# Side-chain swaps in a nanobody against a viral HIRAN domain protein

The target, a putative HIRAN domain containing protein from a viral metagenome (possibly just one domain of it): MVEERKALYEFHVAGVQHHKLHTCIEEIKVGDILTLTSEPTNRFDPNAVRVEFESINQDSGIMLGYVPAAKGDYSTKVSAAMMTRRLRCEVLELNPEAKTWEQLKVGIFDEDEVPPGN

The starting nanobody (VHH): DVQLVESGGGLVNPGGSLRLSCAASGRTFSDLSMGWFRQAPGKEREFVVAINPKGYTTDAVSLEGRFTISRDNAKNTVYLQINSLRPEDTAVYYCASIEGPFSGGYFLEQDIDYWGQGTLVTVSS

The two are predicted to dock like this:
């Protein structure tokens, strides 16, 4: 039986319609690794975590949206985990024609618990 | 559970002002993020304005600052002040709430825990 990777969390990236996913969605592929960056200065969510795409065509990350705060409390969970673990944010699904809240699904993995031989 | 009841809708002249109220019941109001959406005839429901538990506000840029939200925690009520009313503002206005903060500063329709029934605002043409 093949051992499957298990995400700590899975969710749709929040707020993508307000950021630049639309400029790079055709460059992003399932399996791509995204960058997580804490934003403790966010006045609306002190646990806010930015999700960014590192395009080979640009020197800086492209802002895609946020780890969601509502429904599952993922911003709190991810921000806390980032303080003590190395996390991998991996694209699980891309649905360019879906509603904005369903366009980008990611999984959060603990880098230190990735099965051997991957 | 939280129940939200809007009031204050009605017919108004262009250029006028209107204040909508949304009374909340059932839970600790001071922990809620509150906001307003609207739906004009034949259009999708759209975000108007929101306020978090600490009183920070955000609004839809397209509405040009004509919509202001405030909250009164002692009365478990949020208000929507609408100024410089235009015929395009004719819509059903919905109060909405999220338990806790909202994602990245965005009051997102998919995150809403509780909706009001809506109150109709009609701006005469």

The site consisted mostly of target loops. The binder's CDR2 lay against target Arg43 and Phe44, while CDR3 covered Asn42, Phe44 and Asp45, the stretch from Tyr66 to Lys71, and a patch including Ala14, His18, His19 and Trp101. Numbering is sequential along each chain and follows no antibody scheme.

All structures and binding changes here were computed, not measured. Each variant added one swap to the working design, meaning the best sequence so far, and was compared with it.

## CDR3 from its base to the target's Phe44 and Asp45

Ile98→Leu, at the base of CDR3, improved predicted binding. The isoleucine had only grazed target Ala70, and the leucine kept no steady target contact at all. However, binder Ser103 gained a hydrogen bond to the Ala70 backbone, so the benefit may have come indirectly, from how the loop sat. Leu98 entered the working design.

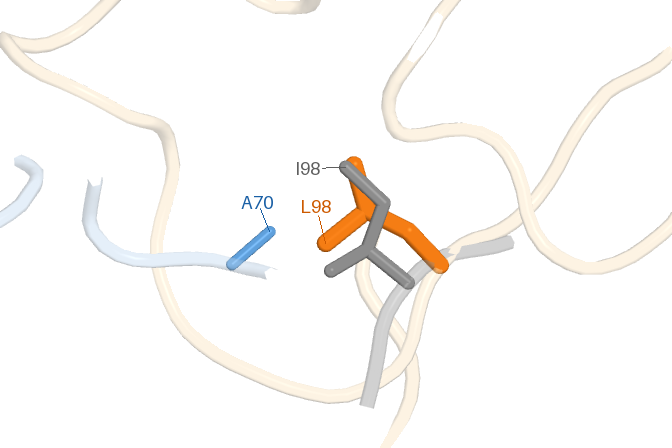
Ile98→Leu near target Ala70, with the old side chain in gray, the new one in orange and the target in blue. Throughout, dashed lines are the polar contacts of just the one model drawn; the text counts only contacts that most of the models share.

Pro101→Ala, further along CDR3, left predicted binding essentially unchanged. Both residues rested against target Asp45, which suggested that proline's rigid ring was not needed to hold that contact. The swap was not kept.

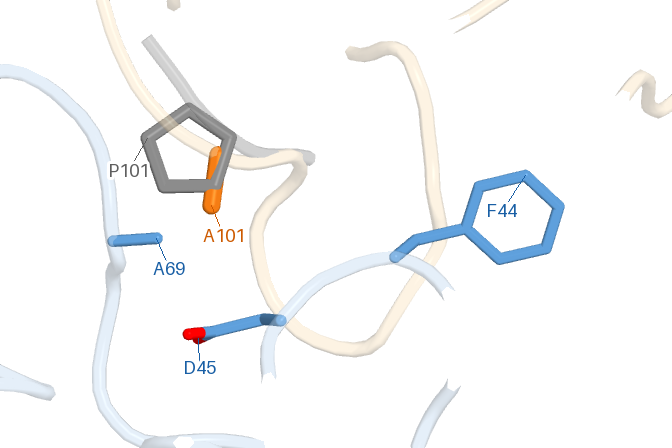
Pro101→Ala with target Phe44, Asp45 and Ala69.

With Phe102→Tyr, at the next CDR3 position, predicted affinity was far lower. The phenylalanine had packed against target Phe44, whereas the variant could not be placed reliably on the target and was dropped. Tyrosine adds only a hydroxyl, so perhaps this spot had no room for a longer rigid side chain, or no partner for its polar tip.

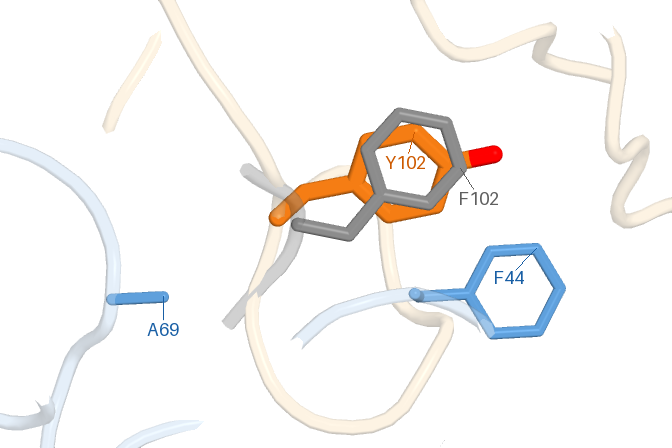
Phe102→Tyr beside target Phe44 and Ala69.

Pro101→Arg gave higher predicted affinity. Arginine preserved the proline's packing against target Asp45 and added salt bridges to Asp45 and Asp73, along with hydrogen bonds to Ser75 and Thr76. Reaching further across this acidic, polar patch probably helped, although charge and added contact surface could not be told apart. Arg101 was carried forward with Leu98.

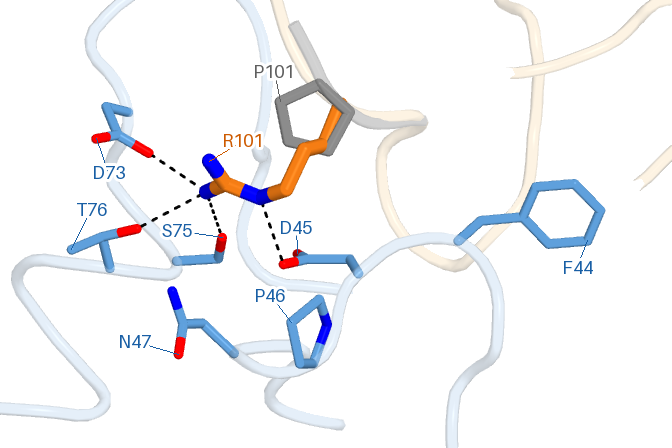
Pro101→Arg among target Asp45, Asp73, Ser75 and Thr76.

Predicted binding was sharply reduced by Arg101→Asp. In place of arginine's salt bridges and hydrogen bonds, there was no dependable bound arrangement to inspect. A likely cause was repulsion between the new carboxylate and target Asp45 and Asp73. Arginine stayed.

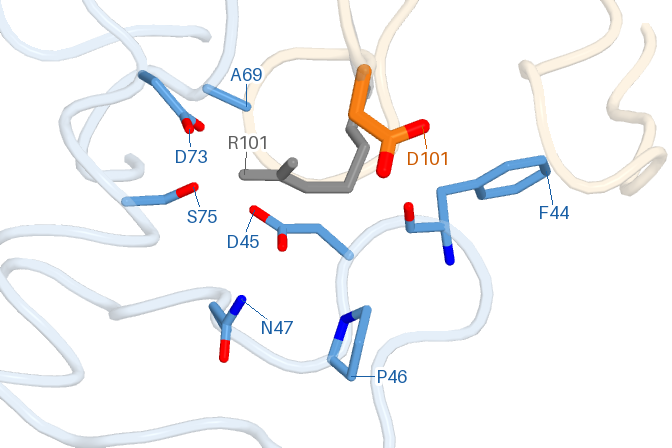
Arg101→Asp with target Asp45, Asp73 and Ser75.

## The flanks of the site: CDR2 and the far side of CDR3

Leu108→His, in CDR3, made predicted affinity much lower. In the working design the leucine only brushed target Ala14, Gly15 and Gln17, yet the histidine variant yielded no convincing complex. Such light contacts did not explain so large a loss. Leucine, which was retained, may have been supporting the loop's own shape.

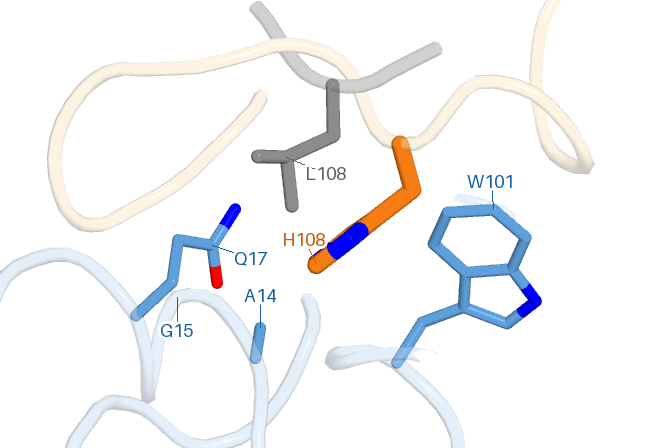
Leu108→His near target Ala14, Gly15, Gln17 and Trp101.

In CDR2, Thr58→Ser reduced predicted binding. Both side chains touched target Phe44, but serine lacks threonine's methyl group and presumably offered the ring less nonpolar surface. The working design kept threonine.

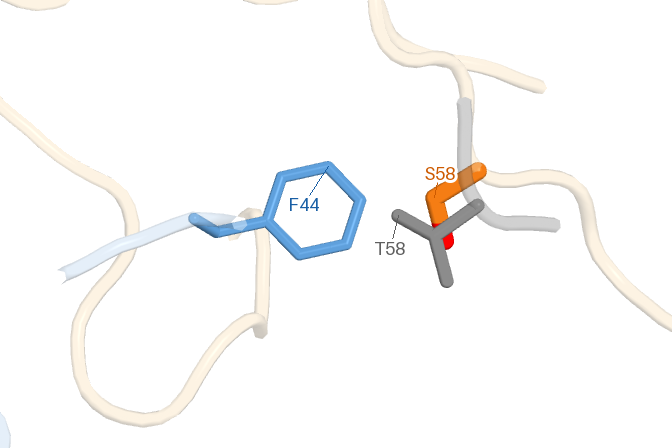
Thr58→Ser beside target Phe44.

Predicted affinity was about the same after Gln110→Ile in CDR3. Isoleucine lay against target Trp101 as glutamine had, so a more hydrophobic partner for that ring brought no evident benefit. Gln110 remained.

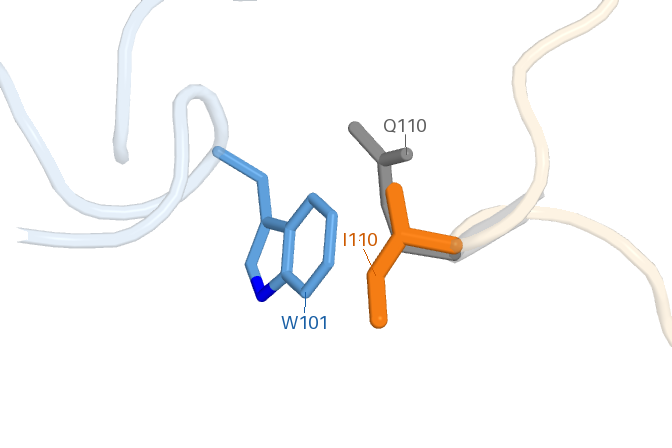
Gln110→Ile beside target Trp101.

## Around target Asn42, Phe44 and Ala69

Phe102→Met greatly improved predicted binding. Methionine took over the packing against target Phe44, and binder Asn52 in CDR2 recovered a hydrogen bond to the target's Arg43 backbone that had been present in the starting design. Taken with the tyrosine result, this suggested that a flexible, nonpolar side chain fitted here better than a rigid ring, perhaps letting CDR2 settle too. Met102 joined Leu98 and Arg101 in the working design.

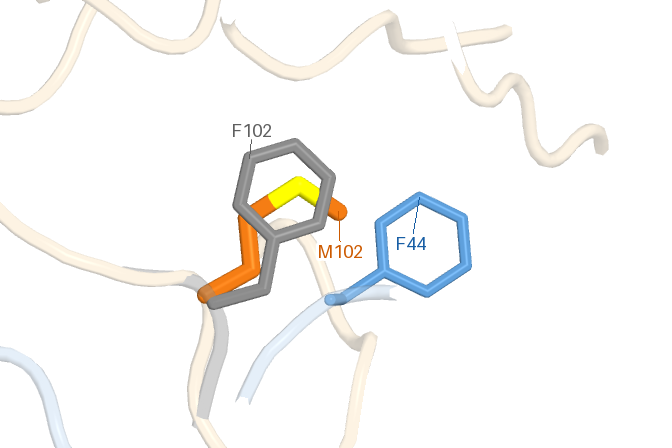
Phe102→Met next to target Phe44.

For Ser103→Ile, in the middle of CDR3, predicted affinity was far lower. Serine had sat against target Pro68 and hydrogen-bonded to the backbone of Ala69 and Ala70, while the variant had no trustworthy binding mode. Isoleucine has no hydroxyl, and its branched bulk probably prevented such a close approach to the target's main chain. Serine was kept.

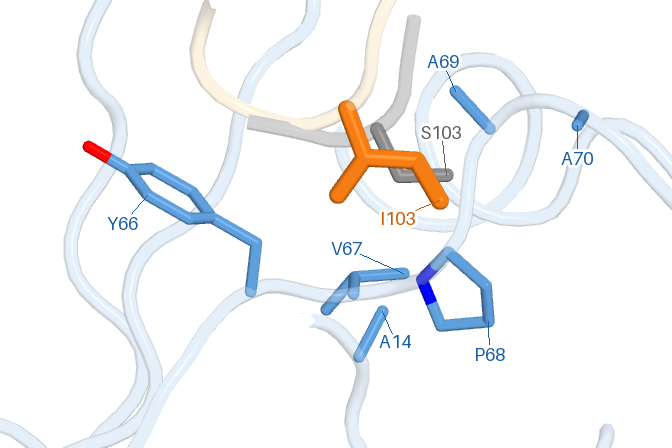
Ser103→Ile with target Tyr66, Pro68, Ala69 and Ala70.

Gly104→Trp, one residue along, strongly reduced predicted binding. The glycine backbone had formed a hydrogen bond with target Asn42, and with tryptophan the nanobody's placement became uncertain. Glycine fits tight spaces and allows backbone angles that other residues disfavor, and either property could have mattered. The swap was discarded.

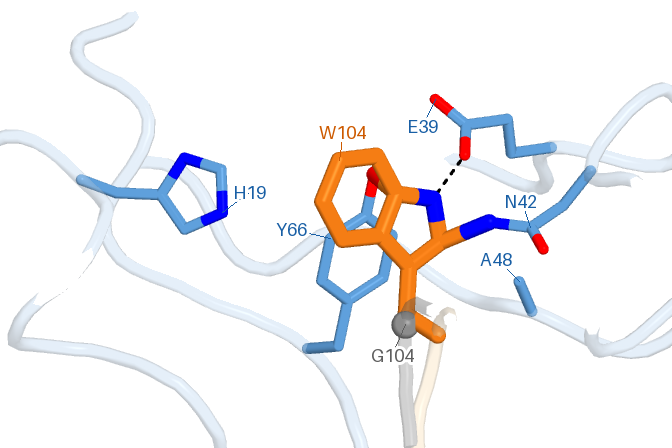
Gly104→Trp among target His19, Glu39, Asn42 and Tyr66.

Back in CDR2, Tyr56→Asn made no real difference to predicted binding. Asparagine maintained the tyrosine's packing against target Arg43 and Phe44 and added a hydrogen bond to the Arg43 backbone. That bond may simply have offset the loss of the broad aromatic surface. Tyr56 stayed in place.

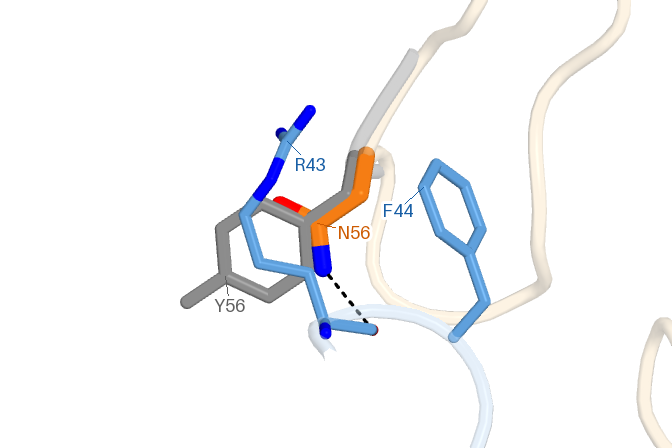
Tyr56→Asn beside target Arg43 and Phe44.

## The central stretch of CDR3

With Gly104→Glu, predicted affinity was much lower. No reliable complex emerged, so the fate of glycine's hydrogen bond to target Asn42 could not be read. Glutamate is chemically very unlike tryptophan, and their shared outcome pointed to the loss of glycine itself more than to charge. The working design did not change.

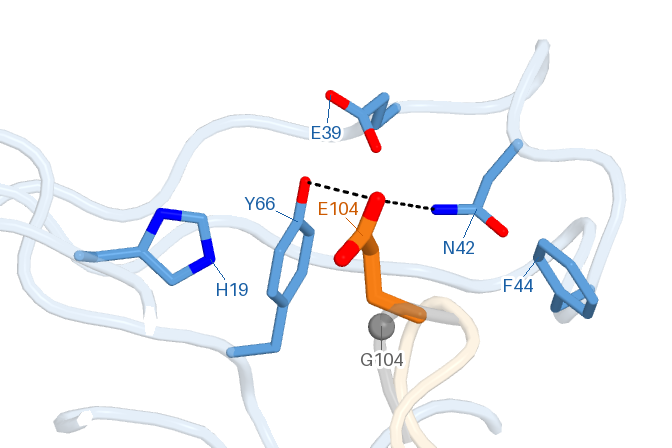
Gly104→Glu with target His19, Glu39, Asn42, Phe44 and Tyr66.

The neighboring swap Gly105→Met reduced predicted binding. This glycine had made only glancing contact with target Asn42 and Phe44. Methionine packed against Phe44, and binder Tyr106 picked up a contact with target Gly15, but binder Gly104 lost its backbone hydrogen bond to Asn42. The added packing apparently did not make up for disturbing the loop, and Gly105 was retained.

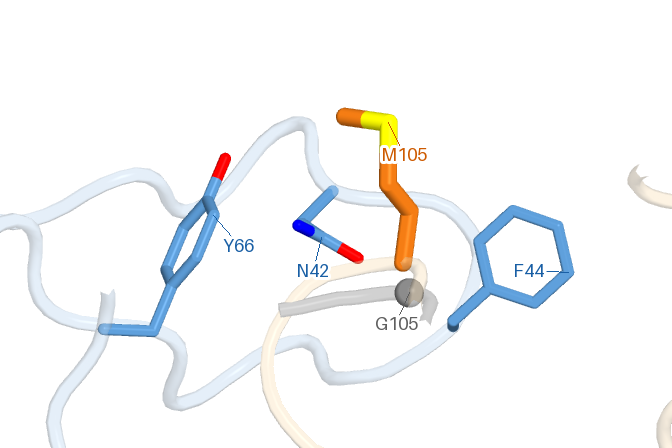
Gly105→Met near target Asn42, Phe44 and Tyr66.

Arg101→Tyr left predicted affinity roughly level. Arginine had supplied salt bridges to target Asp45 and Asp73, hydrogen bonds to Ser75 and Thr76 and, by this stage, a backbone-to-backbone hydrogen bond with Ala70. Tyrosine simply lay against target Asp45 and Pro46. Positive charge therefore seemed dispensable if a large neutral side chain covered the patch instead. With nothing gained, Arg101 stayed.

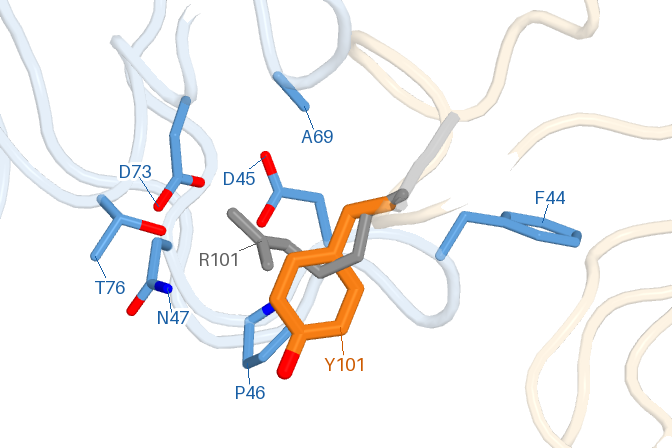
Arg101→Tyr among target Asp45, Pro46, Asp73 and Thr76.

Predicted binding was heavily reduced by Gly104→Leu. Where glycine had held its backbone against target Asn42, leucine gave no credible docked structure. A medium-sized hydrophobic residue was evidently no easier to accommodate than an acidic one, and it was set aside.

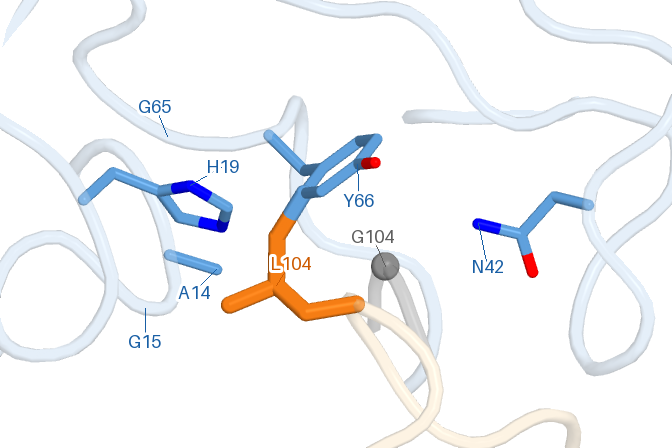
Gly104→Leu with target Gly15, His19, Asn42 and Tyr66.

Gly104→Phe gave far lower predicted affinity. The glycine-containing interface, with its hydrogen bond to target Asn42, again gave way to a model too uncertain to interpret. Crowding or backbone strain would account for all four replacements, although no small residue such as alanine was tried to help distinguish them. Glycine remained.

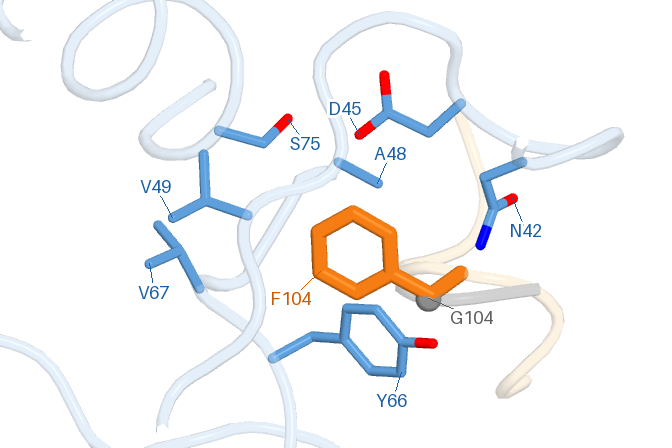
Gly104→Phe among target Asn42, Asp45, Ala48 and Tyr66.

## The whole interface

The best design overall carried Ile98→Leu, Pro101→Arg and Phe102→Met. Its predicted affinity was far higher than that of the starting nanobody, and its interface was modelled with confidence.

Its sequence: DVQLVESGGGLVNPGGSLRLSCAASGRTFSDLSMGWFRQAPGKEREFVVAINPKGYTTDAVSLEGRFTISRDNAKNTVYLQINSLRPEDTAVYYCASLEGRMSGGYFLEQDIDYWGQGTLVTVSS

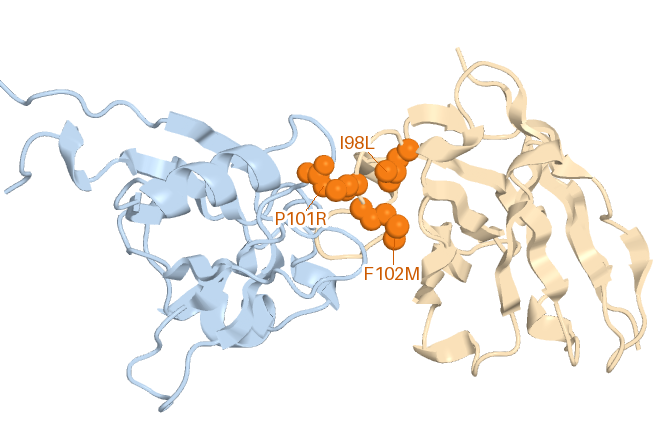
The final complex, with the target in pale blue, the binder in pale orange and the side chains of Leu98, Arg101 and Met102 as orange spheres.

The predictions favored a binder that surrounded target Phe44 with Asn52, Tyr56 and Thr58 from CDR2 and a flexible, nonpolar residue at 102, where methionine gave the largest gain. At binder position 101 they favored a large side chain able to cover the patch around target Asp45, with arginine and tyrosine doing about equally well. Leucine was preferred to isoleucine at 98, probably for its effect on the loop.

In the middle of CDR3, the predictions favored keeping residues small: Ser103 to bond with the target backbone at Ala69 and Ala70, Gly104 to bond with target Asn42, and Gly105 beside it. Binder Tyr106 against target His18, His19 and Tyr66, and binder Asp111 and Asp113 at target Ala70 and Lys71, also carried the interface but were never varied. Binder positions 56 and 110 each tolerated the one alternative tried.

The changes to avoid in the binder, according to the predictions, were added bulk at 103 to 105, a negative charge at 101, tyrosine at 102, histidine at 108 and trimming Thr58 to serine.